# Substitutions in a minibinder against a WbuC family cupin

The site posed a problem of mixed chemistry: a binder had to cover exposed aliphatic side chains while accommodating the charged residues and loop backbone around them. The target was a cupin fold metalloprotein of the WbuC family from Candidatus Woesebacteria, and the binder was a 69-residue minibinder. All structures and binding outcomes described here were computed, not measured.

Target sequence: MNPEFSREAKIGVSVVDTKEIKGLTEIARSNPEKRATITLDRTQGETLHKQIDAILPETYLRPHSHINPQRKTFVPLGGIAELVTFSDEGEILQKVLVGREIVPVVEVEANTWYTLVALSPFLVLEIKVNPTGYDKGKDEVFAPWAPEERTDEADIYFESLRQKLGLSPAS

Starting binder sequence: MEVVVDESASGDEQIRQVQEAIKDNVQARQIFNPILEFGKEFGKLSDEGKKEVVAAAVRTLNEFLADQQ

Structure prediction before any mutation:
């Protein structure tokens, strides 16, 4: 058992402190996917799923959607990112600049194609309601026009996406 | 390093002060420019609106710059 995951042994209160949250960015830097997560759920399949994510400017999150009625709330804990939504054909529809000092709370409706593109190291709490229980394998539908992560196609696509957002190359 | 602006200056002058302070930091410009554009898109074009945008940008930039050290 990893001692860093023993917080649920505390007296009725679970804590993720600043050190643990900031440490998540360094874990993201070392991971091939360039992201890292702390899951706050205590059991498998909770109807209220909560996690903290760290992503980086080079992190490609494949555009995806959550099935009805799953809505997801994002609350930034540090840094800044663009929340980008897309049409069914993959055209950018909406951009929301998410950050504690900019848009500190945003909610993505079910059946919305979206992704996050970090402008700096980005830390975010996400909360999603799953009436039949959280199941990562069933809760995400990847956009068919978006390439799979960690492929040459994804690198080309992600740099094109960043360019459309007015951002410099990630690497 | 820390970005500081003269809060008694106009919004336009505060924007210029931020731009001057970060002129040699590509990543800082990549943070500030989107915040400035976001403010314009949401109608923050008055002097007061510009100051609000600058205040948010300065706090975001200083968080970023502190993490680089």
């Amino acid at each position: 058992m990893n001692p860093e995951f023993s917080r649920e042994a505390k007296i009725g209160v679970s804590v993720v402190d600043t050190k643990e949250i900031k440490g998540l960015t360094e874990i993201a830097r070392s991971n091939p996917e360039k992201r890292a997560t702390i899951t706050l759920d205590r059991t498998q399949g909770e109807t209220l799923h909560k996690q903290i994510d760290a992503i980086l400017p080079e992190t490609y999150l494949r555009p995806h959607s959550h099935i009805n009625p799953q809505r997801k709330t994002f609350v930034p804990l540090g840094g800044i990112a663009e929340l980008v939504t897309f049409s069914d054909e993959g055209e950018i529809l909406q951009k929301v600049l998410v950050g504690r000092e900019i848009v500190p709370v945003v909610e993505v409706e079910a059946n919305t194609w979206y992704t996050l593109v970090a402008l700096s190291p980005f830390l975010v709490l996400e909360i999603k309601v799953n009436p039949t229980g959280y199941d990562k394998g069933k809760d995400e539908v990847f956009a068919p026009w978006a390439p799979e992560e960690r492929t040459d196609e994804a690198d080309i696509y992600f740099e094109s996406l960043r360019q459309k957002l007015g951002l410099s190359p990630a690497s | 390093m820390e970005v500081v602006v003269d809060e008694s200056a106009s919004g336009d002058e505060q924007i210029r002060q931020v731009q001057e302070a970060i002129k040699d930091n590509v990543q800082a410009r990549q943070i500030f420019n989107p915040i400035l554009e976001f403010g314009k898109e949401f109608g923050k074009l008055s002097d007061e609106g510009k100051k609000e945008v600058v205040a948010a940008a300065v706090r975001t930039l200083n968080e970023f710059l502190a993490d680089q050290q």

In the starting model, binder helix 2 laid Ile31, Pro34, Ile35 and Phe38 across a patch formed by target Ile80, Leu97, Ile102, Val103, Leu119 and Ser120, while binder Gln30 met target Ser168. From helix 3, Ala56 and Arg59 met target Glu101, Thr60 touched target Ile80, Glu63 paired with target Arg100, and Phe64 rested on target Ser120 and Pro121.

Each mutant carried one substitution in the binder and was compared with its parent, the best design at that point.

## 1. Arg59 to Lys

Arg59 was changed to Lys, and predicted binding was impaired. The arginine, on helix 3, had lain against target Glu101 and formed a salt bridge with it. Lysine kept the charge, but the mutant could not be placed reliably on the target, so its contacts offered no explanation.

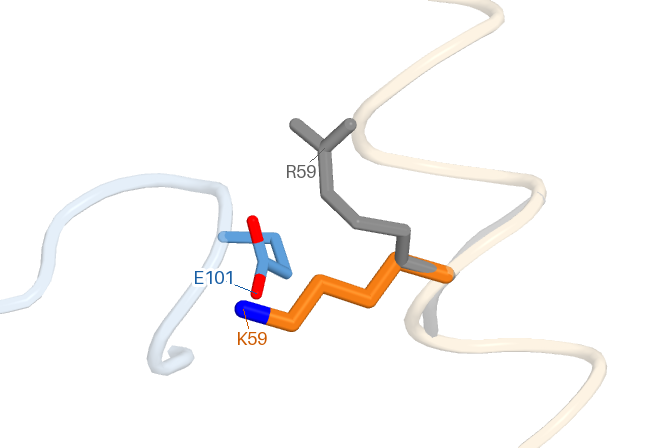
Arg59 to Lys overlaid on the parent's pose, with the old side chain in gray, the new one in orange and target Glu101 in blue. Here and below, any dashes link polar atoms that lie close in one sampled model; only those that persist from model to model count as bonds in the text.

## 2. Thr60 to Tyr

The Thr60 to Tyr mutant was expected to bind more weakly than the parent. Threonine had sat against target Ile80, and no dependable binding arrangement emerged with tyrosine. The large ring may not have fitted where helix 3 approached the target.

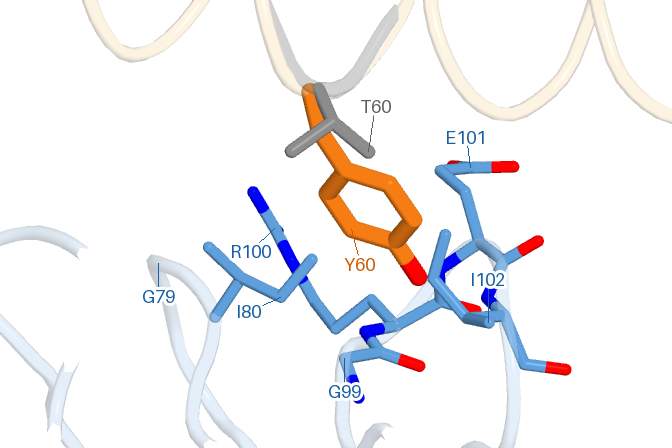
Thr60 to Tyr overlaid on the parent's pose, near target Gly79, Ile80 and Gly99 through Ile102.

## 3. Ile35 to Val

For Ile35 to Val, predicted affinity was lower than the parent's. Isoleucine had reached from helix 2 to target Ile80, Leu97 and Ile102, whereas the mutant's placement was uncertain. Valine, one carbon smaller, probably filled this hydrophobic patch less well.

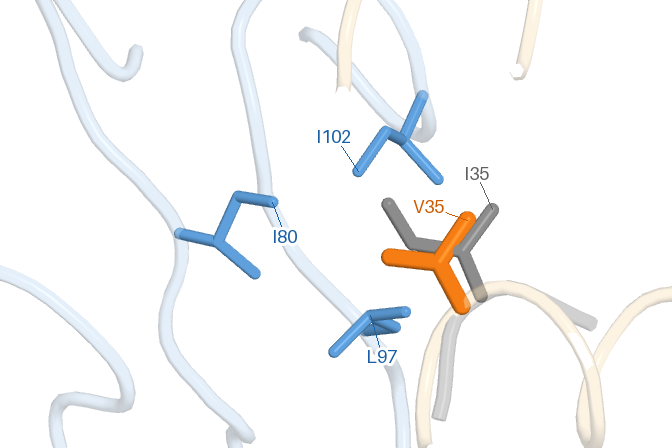
Ile35 to Val, with target Ile80, Leu97 and Ile102.

## 4. Ile35 to Arg

The computed affinity of Ile35 to Arg came out behind the parent's. The contacts with target Ile80, Leu97 and Ile102 gave way to an unreliable model. A charged group is costly to bury among aliphatic side chains, and both mutants here suggested a need for sufficient nonpolar bulk. The starting design remained the parent.

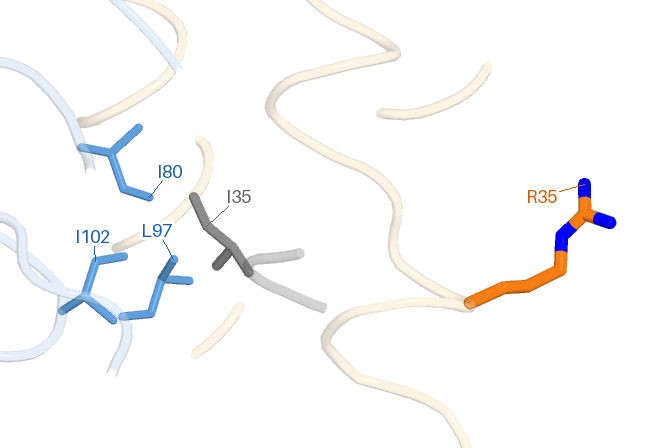
Ile35 to Arg overlaid on the parent's pose, with target Ile80, Leu97 and Ile102.

## 5. Phe38 to Trp

Phe38 was changed to Trp, and predicted binding was enhanced. Phenylalanine, on helix 2, had touched target Leu97, Ile102 and Val103; tryptophan kept Leu97 and Ile102 but lost Val103. The broader indole may have covered the nonpolar surface better, although the contacts alone did not explain the gain. Trp38 was carried forward.

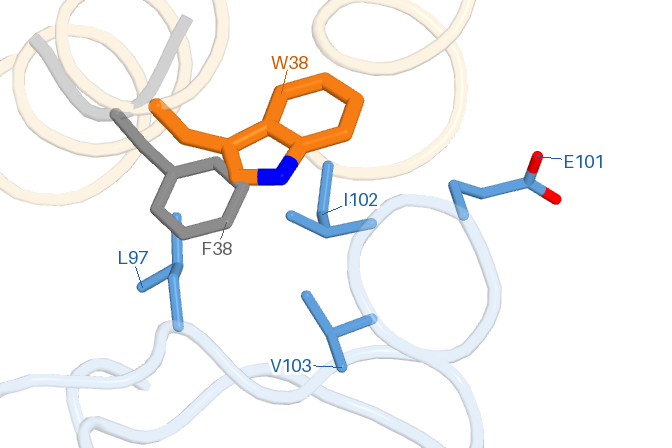
Phe38 to Trp, with target Leu97, Glu101, Ile102 and Val103.

## 6. Gln27 to Ile

The Gln27 to Ile mutant was expected to bind more weakly than the parent. Glutamine, on helix 2, had made no persistent target contact, and isoleucine only grazed target Leu119. A hydrophobic side chain at this edge perhaps buried too little surface to be useful. Gln27 stayed.

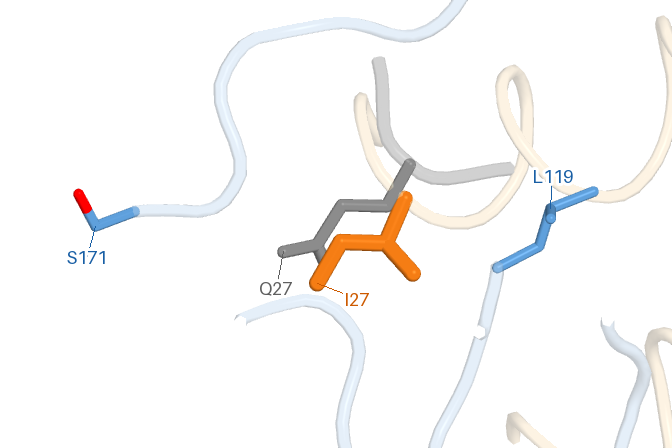
Gln27 to Ile, with target Leu119 and Ser171.

## 7. Gln30 to His

For Gln30 to His, modelled affinity was lower than the parent's. Glutamine, on helix 2, had touched target Ser168 and hydrogen-bonded to it. Histidine kept these interactions, adding contact with target Leu167 and a hydrogen bond to the Ser168 backbone. The richer contacts did not account for the decline, and the substitution was dropped.

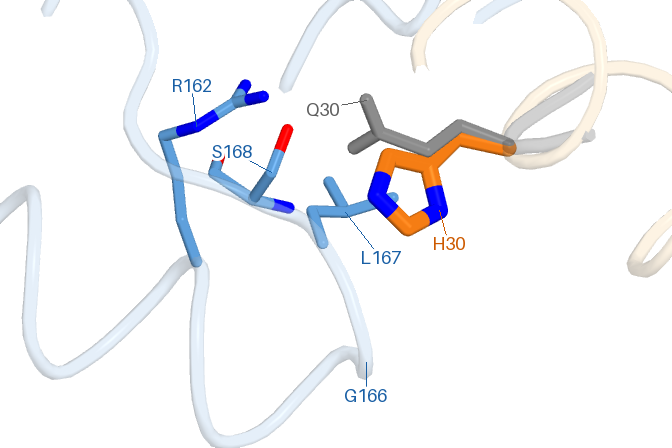
Gln30 to His, with target Arg162, Gly166, Leu167 and Ser168.

## 8. Phe64 to Gln

The predicted affinity of Phe64 to Gln fell far behind the parent's. The ring, near the end of helix 3, had rested on target Ser120 and Pro121. The mutant gave no trustworthy complex, leaving the size of the loss unexplained. Phe64 was retained.

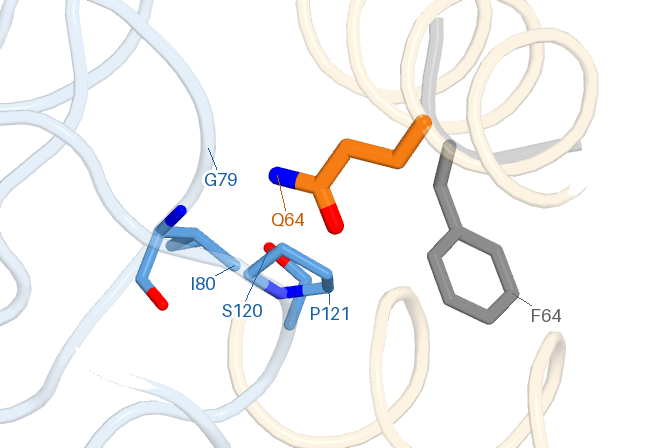
Phe64 to Gln overlaid on the parent's pose, with target Gly79, Ile80, Ser120 and Pro121.

## 9. Gln30 to Asp

Gln30 was changed to Asp, and predicted binding was greatly enhanced. Where glutamine had engaged only target Ser168, aspartate touched Leu167 and Ser168, hydrogen-bonded to the serine's side chain and backbone, and formed a salt bridge with target Arg162. Binder Ile31 also gained contact with target Leu119. Since histidine had made similar loop contacts without benefit, the compact, negatively charged side chain was the likely advantage. Asp30 joined Trp38 in the parent.

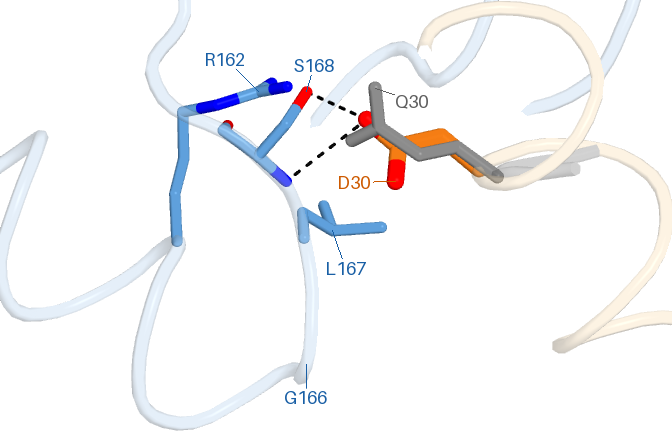
Gln30 to Asp, with target Arg162, Gly166, Leu167 and Ser168.

## 10. Asp30 to Ser

The Asp30 to Ser mutant was expected to bind far more weakly than the parent. Serine kept only a hydrogen bond to target Ser168, giving up the Arg162 salt bridge, the backbone hydrogen bond and the close fit against the loop. Binder Ile35 also lost target Leu97. A short, neutral hydroxyl apparently could not stand in for the carboxylate, so Asp30 stayed.

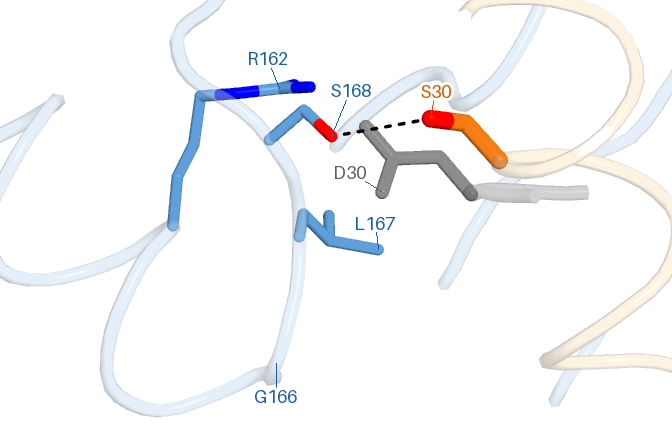
Asp30 to Ser, with target Arg162, Gly166, Leu167 and Ser168.

## 11. Pro34 to Lys

For Pro34 to Lys, predicted affinity was higher than the parent's. Proline had touched target Leu97 and Leu119. Lysine kept both, reached target Leu167, formed a salt bridge with target Glu82 and hydrogen-bonded to the backbone of target Leu165. It also came close to the like charge of target Lys95, and binder Asp30, Ile31 and Ile35 lost their respective contacts with target Arg162, Ser120 and Leu97.

The gain could have come from the new interactions or from removing proline, which lacks a backbone NH, from helix 2. Lys34 was carried forward.

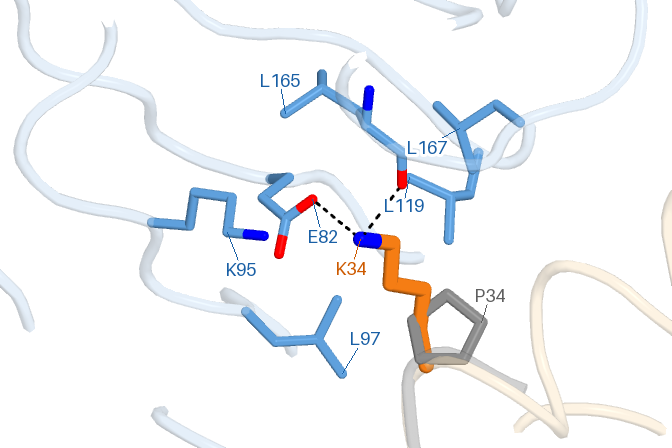
Pro34 to Lys, with target Glu82, Lys95, Leu97, Leu119, Leu165 and Leu167.

## 12. Lys34 to Ala

The computed affinity of Lys34 to Ala came out about even with the parent's. Of lysine's contacts, alanine kept only target Leu97, while binder Glu37 gained a salt bridge with target Lys95. This suggested that replacing proline with a helix-friendly residue had mattered more than lysine's reach, though the new salt bridge may have compensated. Lys34 stayed.

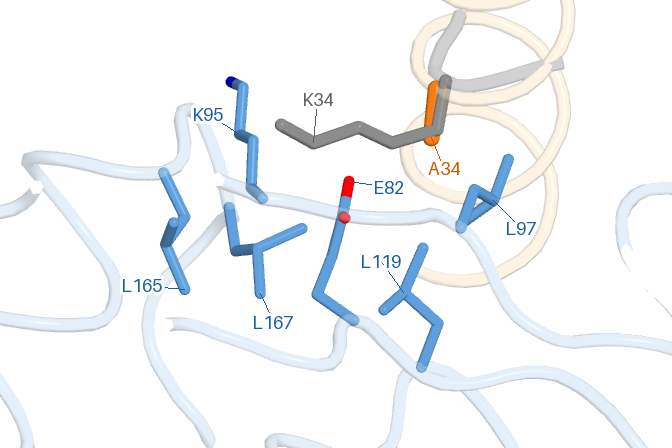
Lys34 to Ala, with target Glu82, Lys95, Leu97, Leu119, Leu165 and Leu167.

## 13. Asp30 to Asn

Asp30 was changed to Asn, and predicted binding was impaired. Asparagine still touched target Leu167 and hydrogen-bonded to Ser168, but lost the snug contact with that serine and the bond to its backbone. The two side chains are similar in size, so the carboxylate seemed important even in a parent lacking the salt bridge to target Arg162. Asp30 was kept.

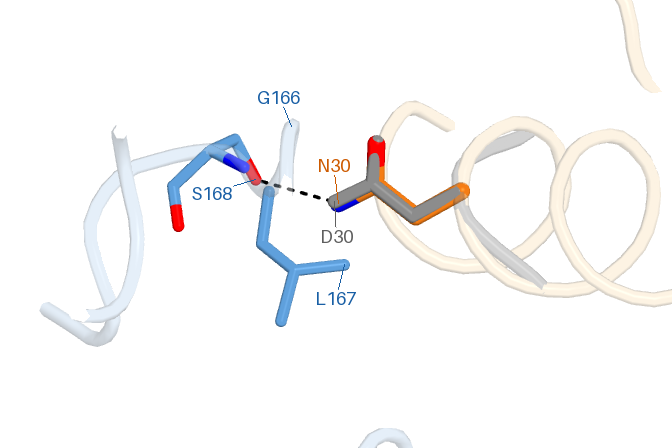
Asp30 to Asn, with target Gly166, Leu167 and Ser168.

## 14. Met1 to Asn

The Met1 to Asn mutant was expected to bind about as tightly as the parent. Neither residue made lasting target contact from the binder's N-terminal loop. Binder Glu63 gained contact with target Gly78 without evident benefit, and the parent was unchanged.

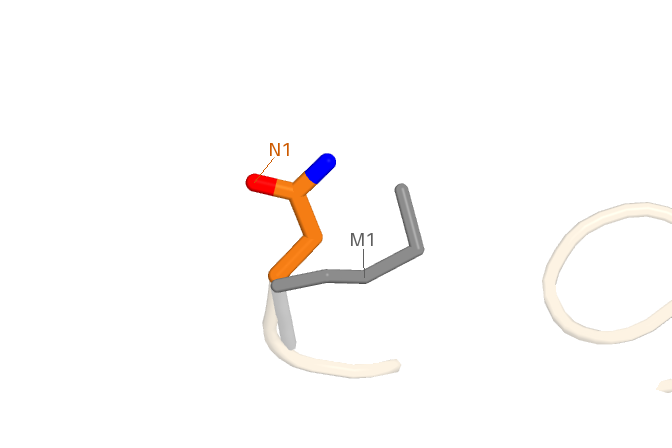
Met1 to Asn, with no target residue close enough to be drawn.

## 15. Arg59 to Ser

For Arg59 to Ser, modelled affinity was similar to the parent's. Serine still touched target Glu101 but made no salt bridge, so that pairing appeared dispensable in this parent. Why lysine had fared worse remained unclear, although it had been tested in the starting design. Arg59 stayed.

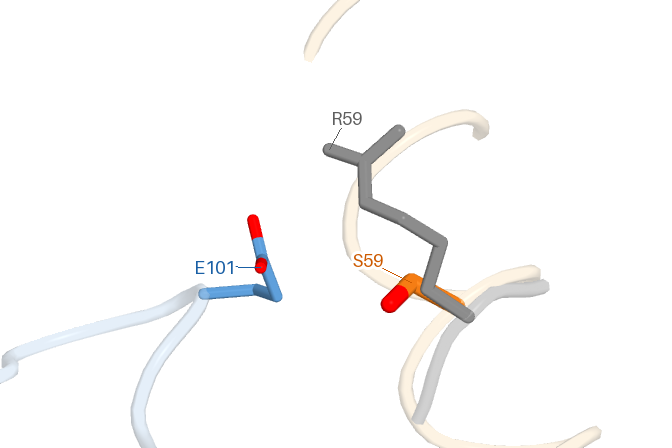
Arg59 to Ser, with target Glu101.

## 16. Glu63 to Arg

The predicted affinity of Glu63 to Arg came out behind the parent's. In this parent, glutamate had hydrogen-bonded from helix 3 to the backbone of target Gly79. Arginine lost that bond and paired with target Glu101, but brought positive charge near target Arg100. Repulsion and the lost bond plausibly outweighed the new salt bridge. Glu63 was retained.

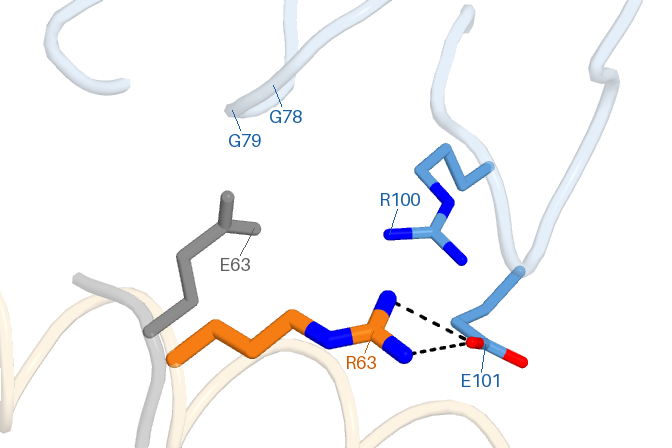
Glu63 to Arg, with target Gly78, Gly79, Arg100 and Glu101.

## 17. Asp67 to Glu

Asp67 was changed to Glu, with no net effect on predicted binding. Aspartate, at the end of helix 3, had no consistent target contact, and the longer glutamate merely brushed target Pro121, probably too lightly to matter. The substitution was not kept.

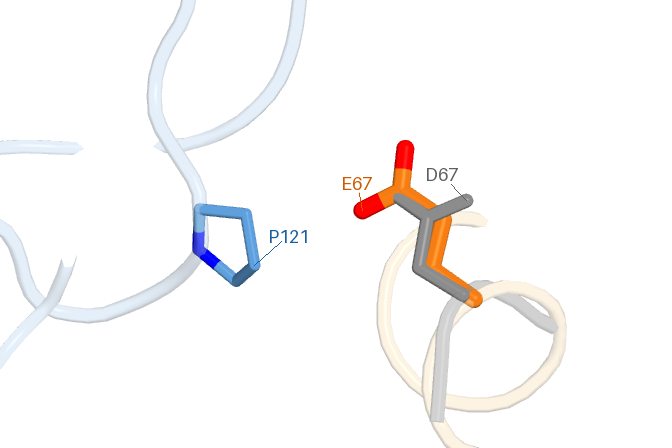
Asp67 to Glu, with target Pro121.

## 18. Phe64 to Ser

The Phe64 to Ser mutant was expected to bind about as tightly as the parent. The ring's contact with target Ser120 and Pro121 gave way to glancing contacts with those residues and target Gly79 and Ile80. Binder Gln27 gained a hydrogen bond to the backbone of target Leu119, which may have compensated. Ring loss alone therefore seemed insufficient to explain the glutamine result, obtained in an earlier parent. Phe64 stayed.

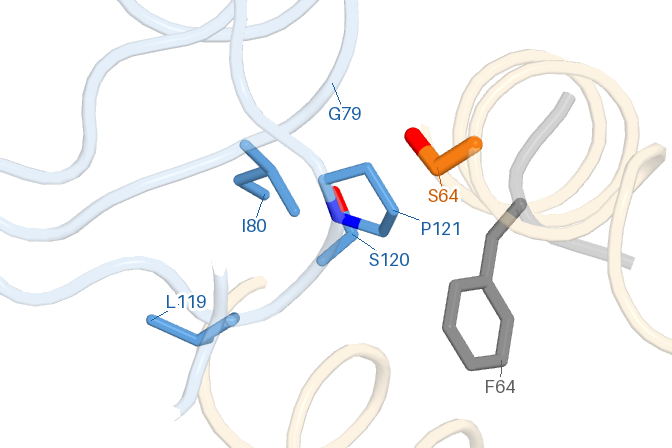
Phe64 to Ser, with target Gly79, Ile80, Leu119, Ser120 and Pro121.

## The final design and the target's preferences

The best design overall was mutant 11, which combined Gln30 to Asp, Pro34 to Lys and Phe38 to Trp. Its predicted binding was far better than the starting design's, and its interface was modelled with confidence.

Final binder sequence: MEVVVDESASGDEQIRQVQEAIKDNVQARDIFNKILEWGKEFGKLSDEGKKEVVAAAVRTLNEFLADQQ

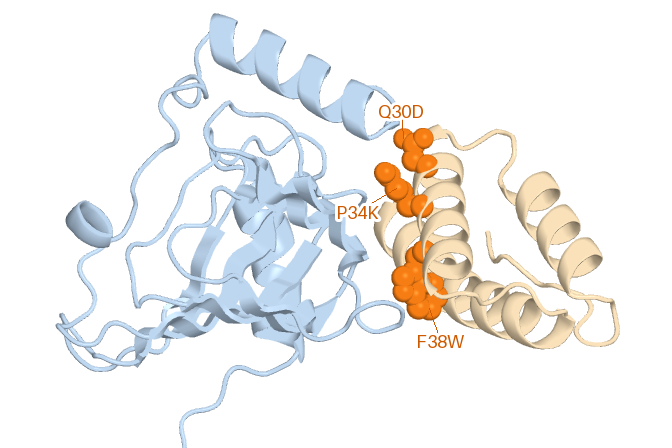
The whole final complex, with the target in pale blue, the binder in pale orange and the side chains that differ from the start as orange spheres.

The predictions favored a hydrophobic face on binder helix 2, with Ile31 against target Ile80 and Leu119, Ile35 against target Ile80 and Ile102, and Trp38 against target Ile102. At its edge, the clearest preference was for aspartate at binder position 30, hydrogen-bonded to target Ser168; Gln, His, Ser and Asn all fared worse. Binder position 34 favored a helix-compatible residue, with Lys and Ala serving about equally.

On binder helix 3, the predictions favored compact Thr60 against target Ile80 and acidic Glu63 by the target Gly79 backbone. Binder Arg59 and Phe64 each tolerated serine in the final parent, although Lys59 and especially Gln64 had been unfavorable earlier. The models argued against a smaller or charged residue at binder position 35, proline at 34, a bulky ring at 60, isoleucine at 27, and positive charge at 63 beside target Arg100.